Reading the interface of a minibinder for an Acinetobacter thioredoxin family protein

The starting design is a 93-residue minibinder that meets its target, a thioredoxin family protein from an unclassified Acinetobacter, with one strand and one helix.

Target sequence: MKNMIDYTEDNAHDFEWFDGFAIIRFYADWCQPCVQHTHTFTCFVTQMSQDYPELKFGQVNIDHSPIVTLRHKVFGLPAILVFYQGQIIHRIAGLKSAHELRVIVYKILTNYLSQ

Starting binder: GEEIEVEERFVRPEPESEDVEQVVVGRIVARRGEKEVVITARRILFKSGEVEFMLEVEVRGEDISEEELWELLMAALARVREVFERVEEEERQ

The binder's fourth strand lies along a target loop, with Phe53 and Leu55 forming backbone hydrogen bonds to target Leu77 and Phe75, respectively. Its helix covers target Pro66 and Ile67, and both elements meet target Trp30. All structures and binding changes here are computed, not measured. Each trial is compared with the reference, the best design up to that point.

Does M74K strengthen the binder's hold on the target? Met74, in the binder's helix, rests against target His64 and Pro66. Yes, predicted binding strengthens, and this variant becomes the reference. Lys74 keeps the Pro66 contact and hydrogen-bonds to the backbone of target Asp63. Lysine's hydrocarbon stem and charged tip may suit a spot where proline borders a polar loop.

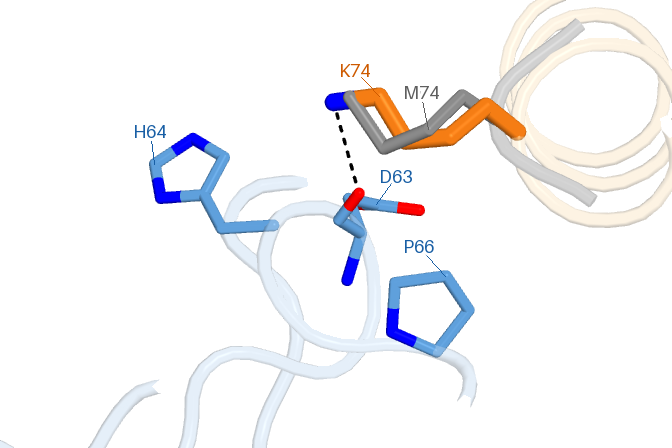
M74K near target Asp63, His64 and Pro66, with the old side chain gray, the new one orange and the target's residues blue. These views use one predicted model apiece and draw its polar contacts as dashes; the description keeps to bonds found in a majority of the models.

Would R81K, at a helix position touching target Trp30, be a gain or a loss? Neither, by the prediction, so the reference stands. Lysine still lies against Trp30, suggesting that either long, positive side chain can serve.

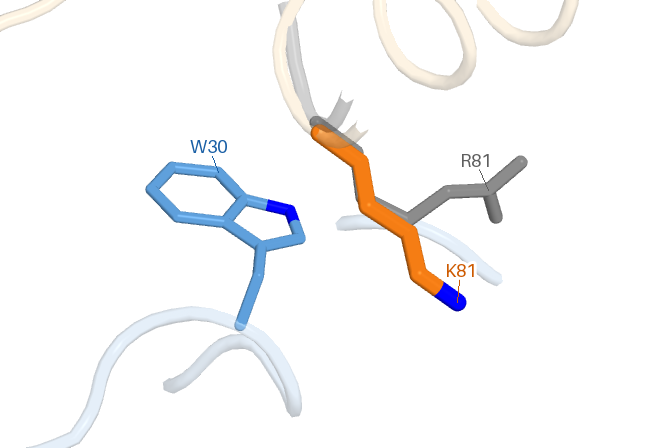
R81K beside target Trp30.

Where does M54S belong: stronger binder, weaker binder or no change? Met54, on the binder's fourth strand, contacts target Phe75 and Gly76. It is predicted to be a much weaker binder and is dropped. The model cannot place it reliably on the target. Serine may be too short for a position between the residues that pair with the target's backbone.

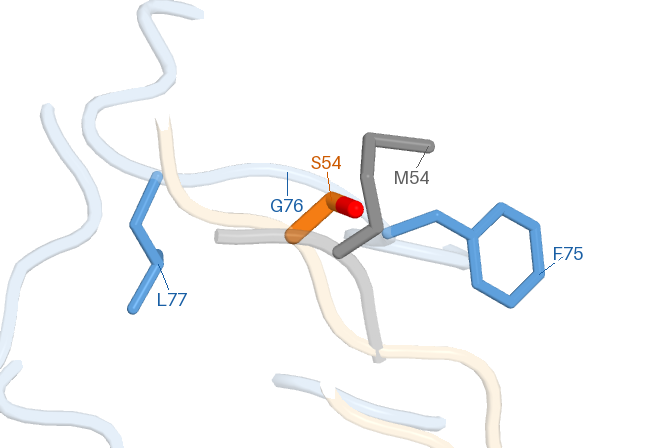
M54S with target Phe75, Gly76 and Leu77.

What do E52Y, F53S, E66D and L77T together do to affinity? On the strand, Glu52 has no lasting contact, while Phe53 meets target Trp30, Cys31 and Leu77. In the helix, Glu66 touches target Ile67, and the binder's Leu77 grazes target Ile62, Asp63 and Pro66. They lower predicted affinity sharply and are discarded. No dependable complex emerges. Losing the Phe53 ring is a plausible cause, but the four effects cannot be separated.

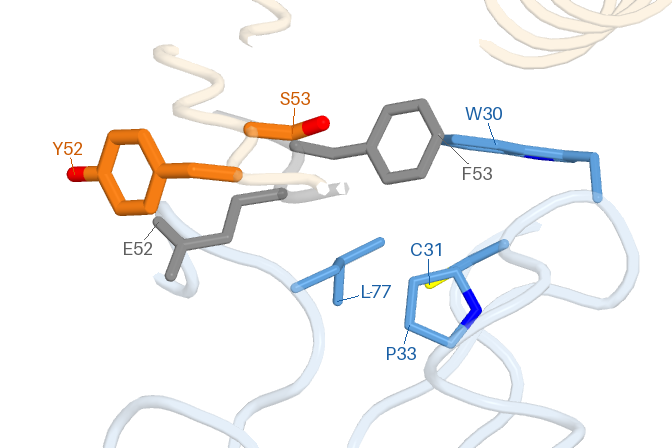
F53S and E52Y, laid onto the earlier design's pose, with target Trp30, Cys31, Pro33 and Leu77.

Would you expect L73F to help the binder engage the target? Leu73, in the helix, sits against target Pro66. No, it should hinder engagement severely, and leucine stays. The variant's position on the target becomes uncertain, perhaps because a rigid ring needs more room than this spot offers.

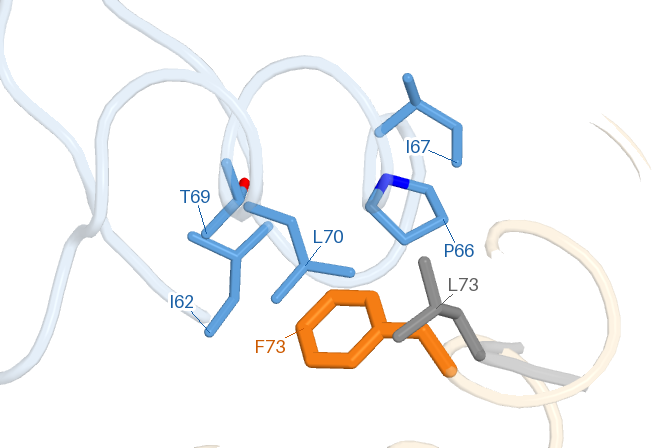
L73F among target Ile62, Pro66, Ile67 and Leu70.

Does W70Y weaken or strengthen the association? The binder's Trp70, also in the helix, contacts target Glu9, Pro66 and Ile67. It strengthens the modelled association and joins M74K in the reference. Tyr70 touches the same residues, while Lys74 loses its hydrogen bond to target Asp63, so that bond appears dispensable. The contacts do not explain the gain, though a smaller ring with a hydroxyl may fit this partly polar patch better.

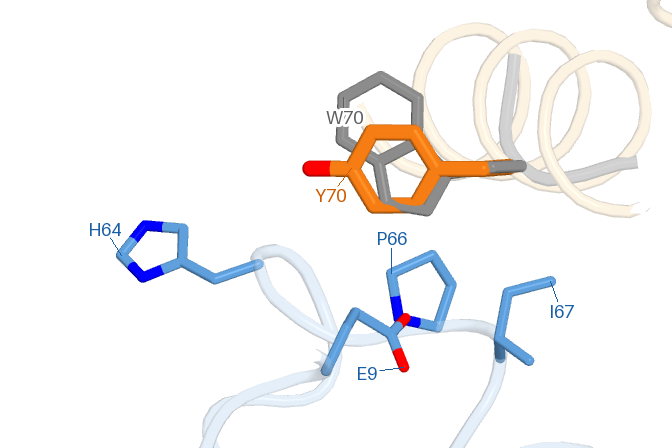
W70Y with target Glu9, His64, Pro66 and Ile67.

Does L77I tighten the binder's grip? In the reference, this helix leucine leans on target Ile62. No, predicted binding gets weaker, so leucine is retained. Isoleucine only skims target Trp30, Ile62, Asp63 and Pro66. It is just as hydrophobic, but branching close to the backbone may stop it from filling the same space.

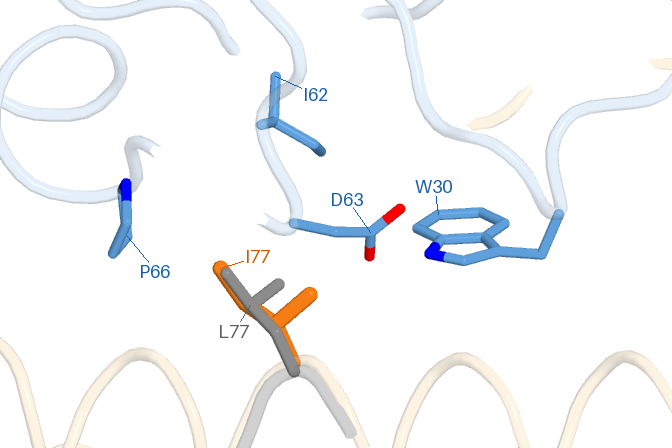
L77I with target Trp30, Ile62, Asp63 and Pro66.

Would E52G, F53L, V80K and R81M together be a gain or a loss? Glu52 grazes target Leu77, Phe53 pairs with that residue and covers target Trp30, Cys31 and Pro33, and helix residues Val80 and Arg81 touch Trp30. They are a large predicted loss, and none is kept. The model finds no convincing way to dock the variant. Three neighbors of Trp30 change at once and glycine may loosen the strand, so blame cannot be assigned.

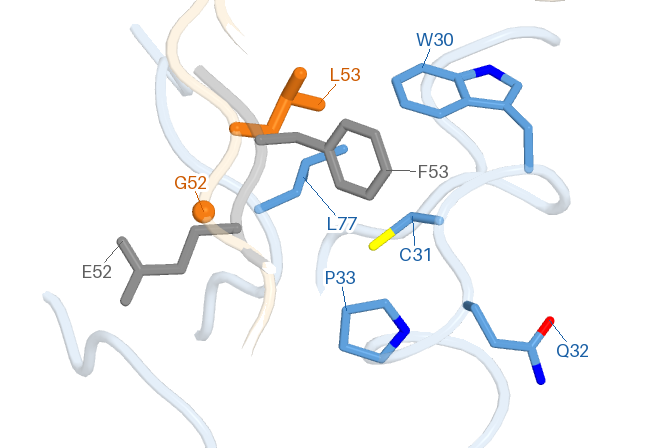
F53L and E52G, laid onto the earlier design's pose, with target Trp30, Cys31, Pro33 and Leu77.

Is F53Y alone a stronger binder, a weaker binder or no change? It alters the ring lying over target Trp30, Cys31 and Pro33. The prediction is no real change, and the reference keeps phenylalanine. Tyrosine preserves those contacts and the backbone bond to target Leu77, so the site seems to tolerate a hydroxyl.

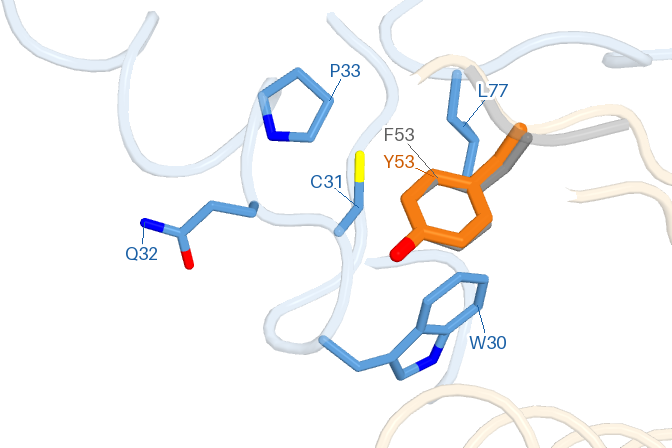
F53Y with target Trp30, Cys31, Pro33 and Leu77.

What does F53Y do to affinity when joined by L55A, L69I and E88D? Besides the Phe53 ring, these affect Leu55, which touches target Trp30 and pairs with target Phe75, and helix residues Leu69, against target Ile67, and Glu88, just within reach of Trp30. Computed affinity falls steeply, and the set is rejected. No trustworthy binding arrangement remains. Since F53Y alone is neutral, suspicion falls on the others, perhaps the loss of bulk at position 55.

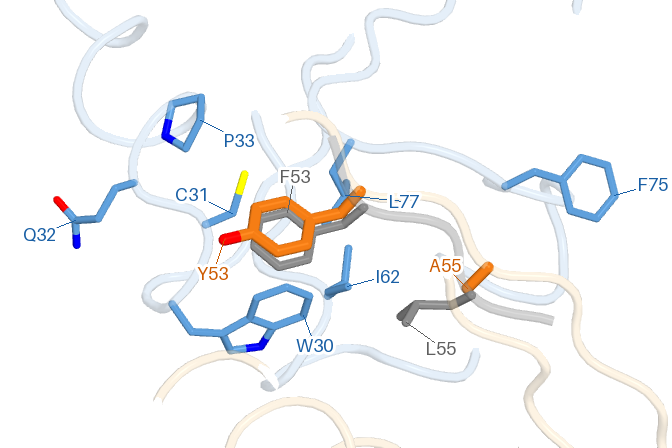
F53Y and L55A with target Trp30, Pro33, Phe75 and Leu77.

Would you expect E52F, M54H, L69S and R81E to help engagement? Glu52 brushes target Leu77, Met54 meets target Phe75 and Gly76, Leu69 meets target Ile67, and Arg81 meets target Trp30. No, they should hinder it, and the reference is unchanged. Phe52 gains contact with target Gly76, Leu77 and Pro78, but His54 retains only Phe75 and Ser69 hardly reaches Ile67. Glu81 still touches Trp30 but sits near target Asp63. Repulsion between these acids and thinner packing may outweigh the new contacts.

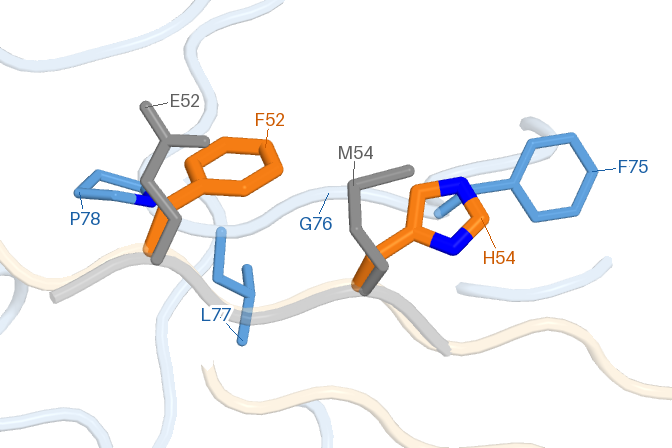
E52F and M54H with target Phe75, Gly76, Leu77 and Pro78.

Does E91D, at a helix position with no regular target contact, weaken or strengthen the association? It does neither in the model and is not adopted. Aspartate also stays clear of the target and carries the same charge, which probably explains the result.

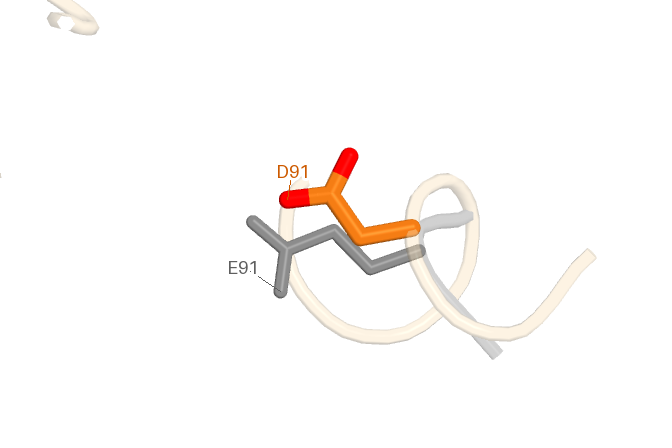
E91D, with no target residue close enough to be drawn.

Do M54Y, L55D, L69W and Y70W strengthen the binder's hold? Met54 and Leu55 line the target's Phe75 loop, with Leu55 also touching target Trp30. Leu69 and Tyr70 share target Ile67, and Tyr70 also reaches target Glu9 and Pro66. No, predicted binding gets far weaker, and all four are dropped. The complex can no longer be modelled with assurance. A charge at hydrophobic position 55 or crowding by adjacent tryptophans could contribute, and Y70W undoes an earlier gain.

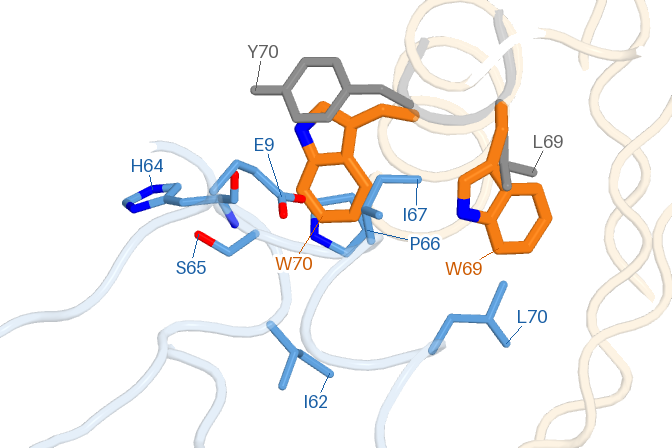
Y70W and L69W, laid onto the earlier design's pose, with target Glu9, Pro66, Ile67 and Leu70.

Would F10E, F53Y, M54R and E88N be a gain or a loss? Phe10 lies in a binder loop without lasting target contact. Phe53 covers target Trp30, Cys31 and Pro33, Met54 meets target Phe75 and Gly76, and Glu88 grazes Trp30. They are a predicted gain, and all four enter the reference. Tyr53 keeps the ring's contacts, and both it and Asn88 hydrogen-bond to the Trp30 backbone, with Asn88 also touching target Gln32. Glu10 remains out of contact, and Arg54 only brushes Phe75 and Gly76, so close packing there seems optional. The new bonds may explain the gain, but F53Y alone is neutral and no single substitution can be credited.

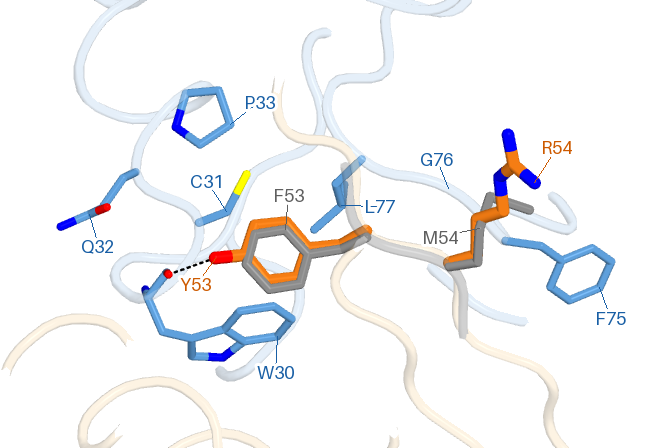
F53Y and M54R with target Trp30, Gln32, Phe75 and Gly76.

How would you sort E8A: stronger, weaker or no change? Glu8, on the binder's first strand, has no sustained target contact. No change is predicted, and glutamate stays. Alanine makes no steady contact either, as expected away from the interface.

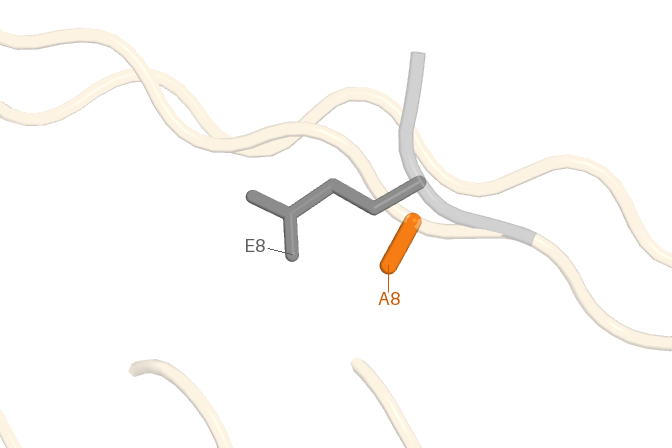
E8A, with no target residue near enough to show.

What does R43A do to affinity? Arg43, on the binder's third strand, lightly touches target Gln32. It lowers predicted affinity, so arginine is kept. Alanine loses that touch, which seems too faint to explain the drop. Arginine may also support neighboring binder residues or contribute through its charge.

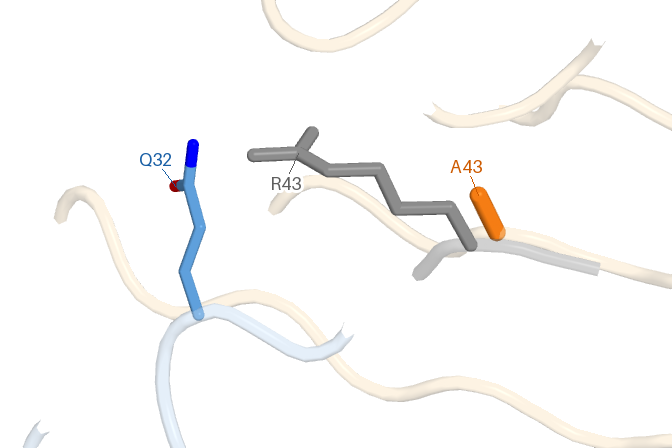
R43A beside target Gln32.

Would you expect V11E to help engagement? Val11 sits in a binder loop with no consistent target contact. No, modelled engagement seems unaffected, and the reference stands. Glutamate likewise stays off the target, so its charge probably has little to act on.

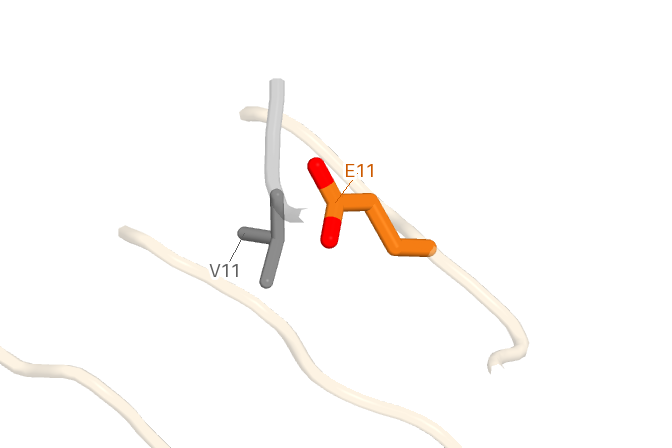
V11E, with the old binder laid onto the new pose and no target residue close enough to be drawn.

Do R43N, Y53L, L69I and Y70W weaken or strengthen the association? Arg43 grazes target Gln32, and Tyr53 covers target Trp30, Cys31 and Pro33 while bonding to the Trp30 and Leu77 backbones. Leu69 touches target Ile67, and Tyr70 meets target Glu9, Pro66 and Ile67. They weaken the predicted association greatly and are set aside. The binder has no reliable placement. Removing the ring at 53 and reversing W70Y are likely contributors, though neither is isolated here.

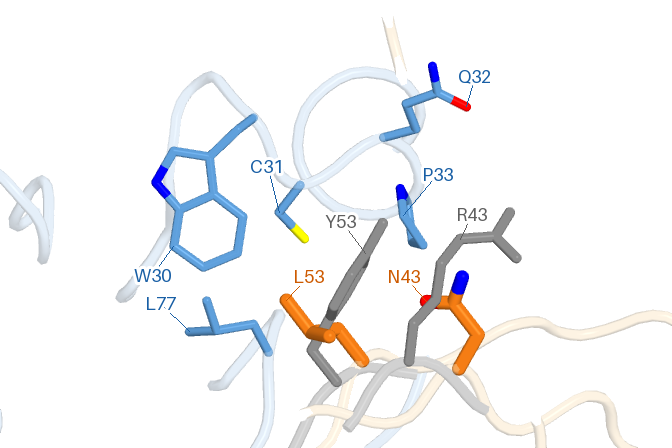
Y53L and R43N with target Trp30, Cys31, Gln32 and Pro33.

The best design overall carries F10E, F53Y, M54R, W70Y, M74K and E88N. It is predicted to bind far better than the start, with a confidently modelled interface.

Final binder: GEEIEVEEREVRPEPESEDVEQVVVGRIVARRGEKEVVITARRILFKSGEVEYRLEVEVRGEDISEEELYELLKAALARVREVFERVNEEERQ

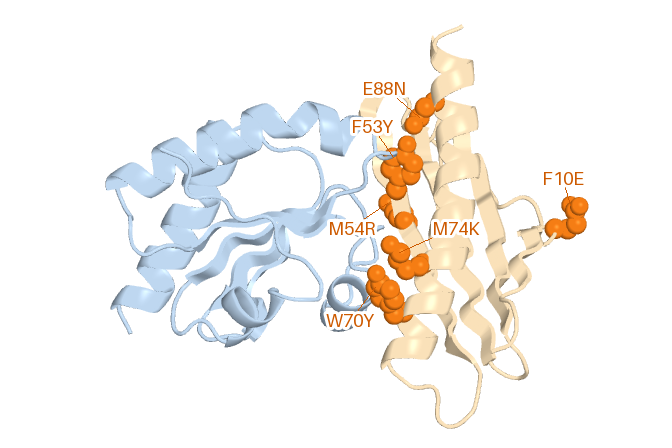
The whole final complex, with the target pale blue, the binder pale orange and side chains that differ from the start as orange spheres.

For this target, the predictions favor a binder strand that pairs with the backbone of target Phe75 and Leu77 through positions 55 and 53, flanked by Val51 against target Pro33 and Val57 against target Leu70. Position 53 appears to want an aromatic ring, position 54 a long, flexible side chain such as methionine or arginine, and position 55 its leucine, although replacements at 55 appear only in combinations. Binder Val80, Arg81 and Phe84 surround target Trp30, with lysine also acceptable at 81, while Tyr53 and Asn88 bond to that tryptophan's backbone.

Over target Pro66 and Ile67, where binder Glu66 and Leu69 also sit, the predictions favor tyrosine at 70, leucine at 73 and lysine at 74. They also favor keeping the binder's Leu77 and Arg43, while the substitutions tried at 8, 11 and 91 make little difference. They argue against serine at 54, phenylalanine at 73, isoleucine at 77 and alanine at 43 and, less certainly, against losing the ring at 53 or placing an acid at 81 near target Asp63.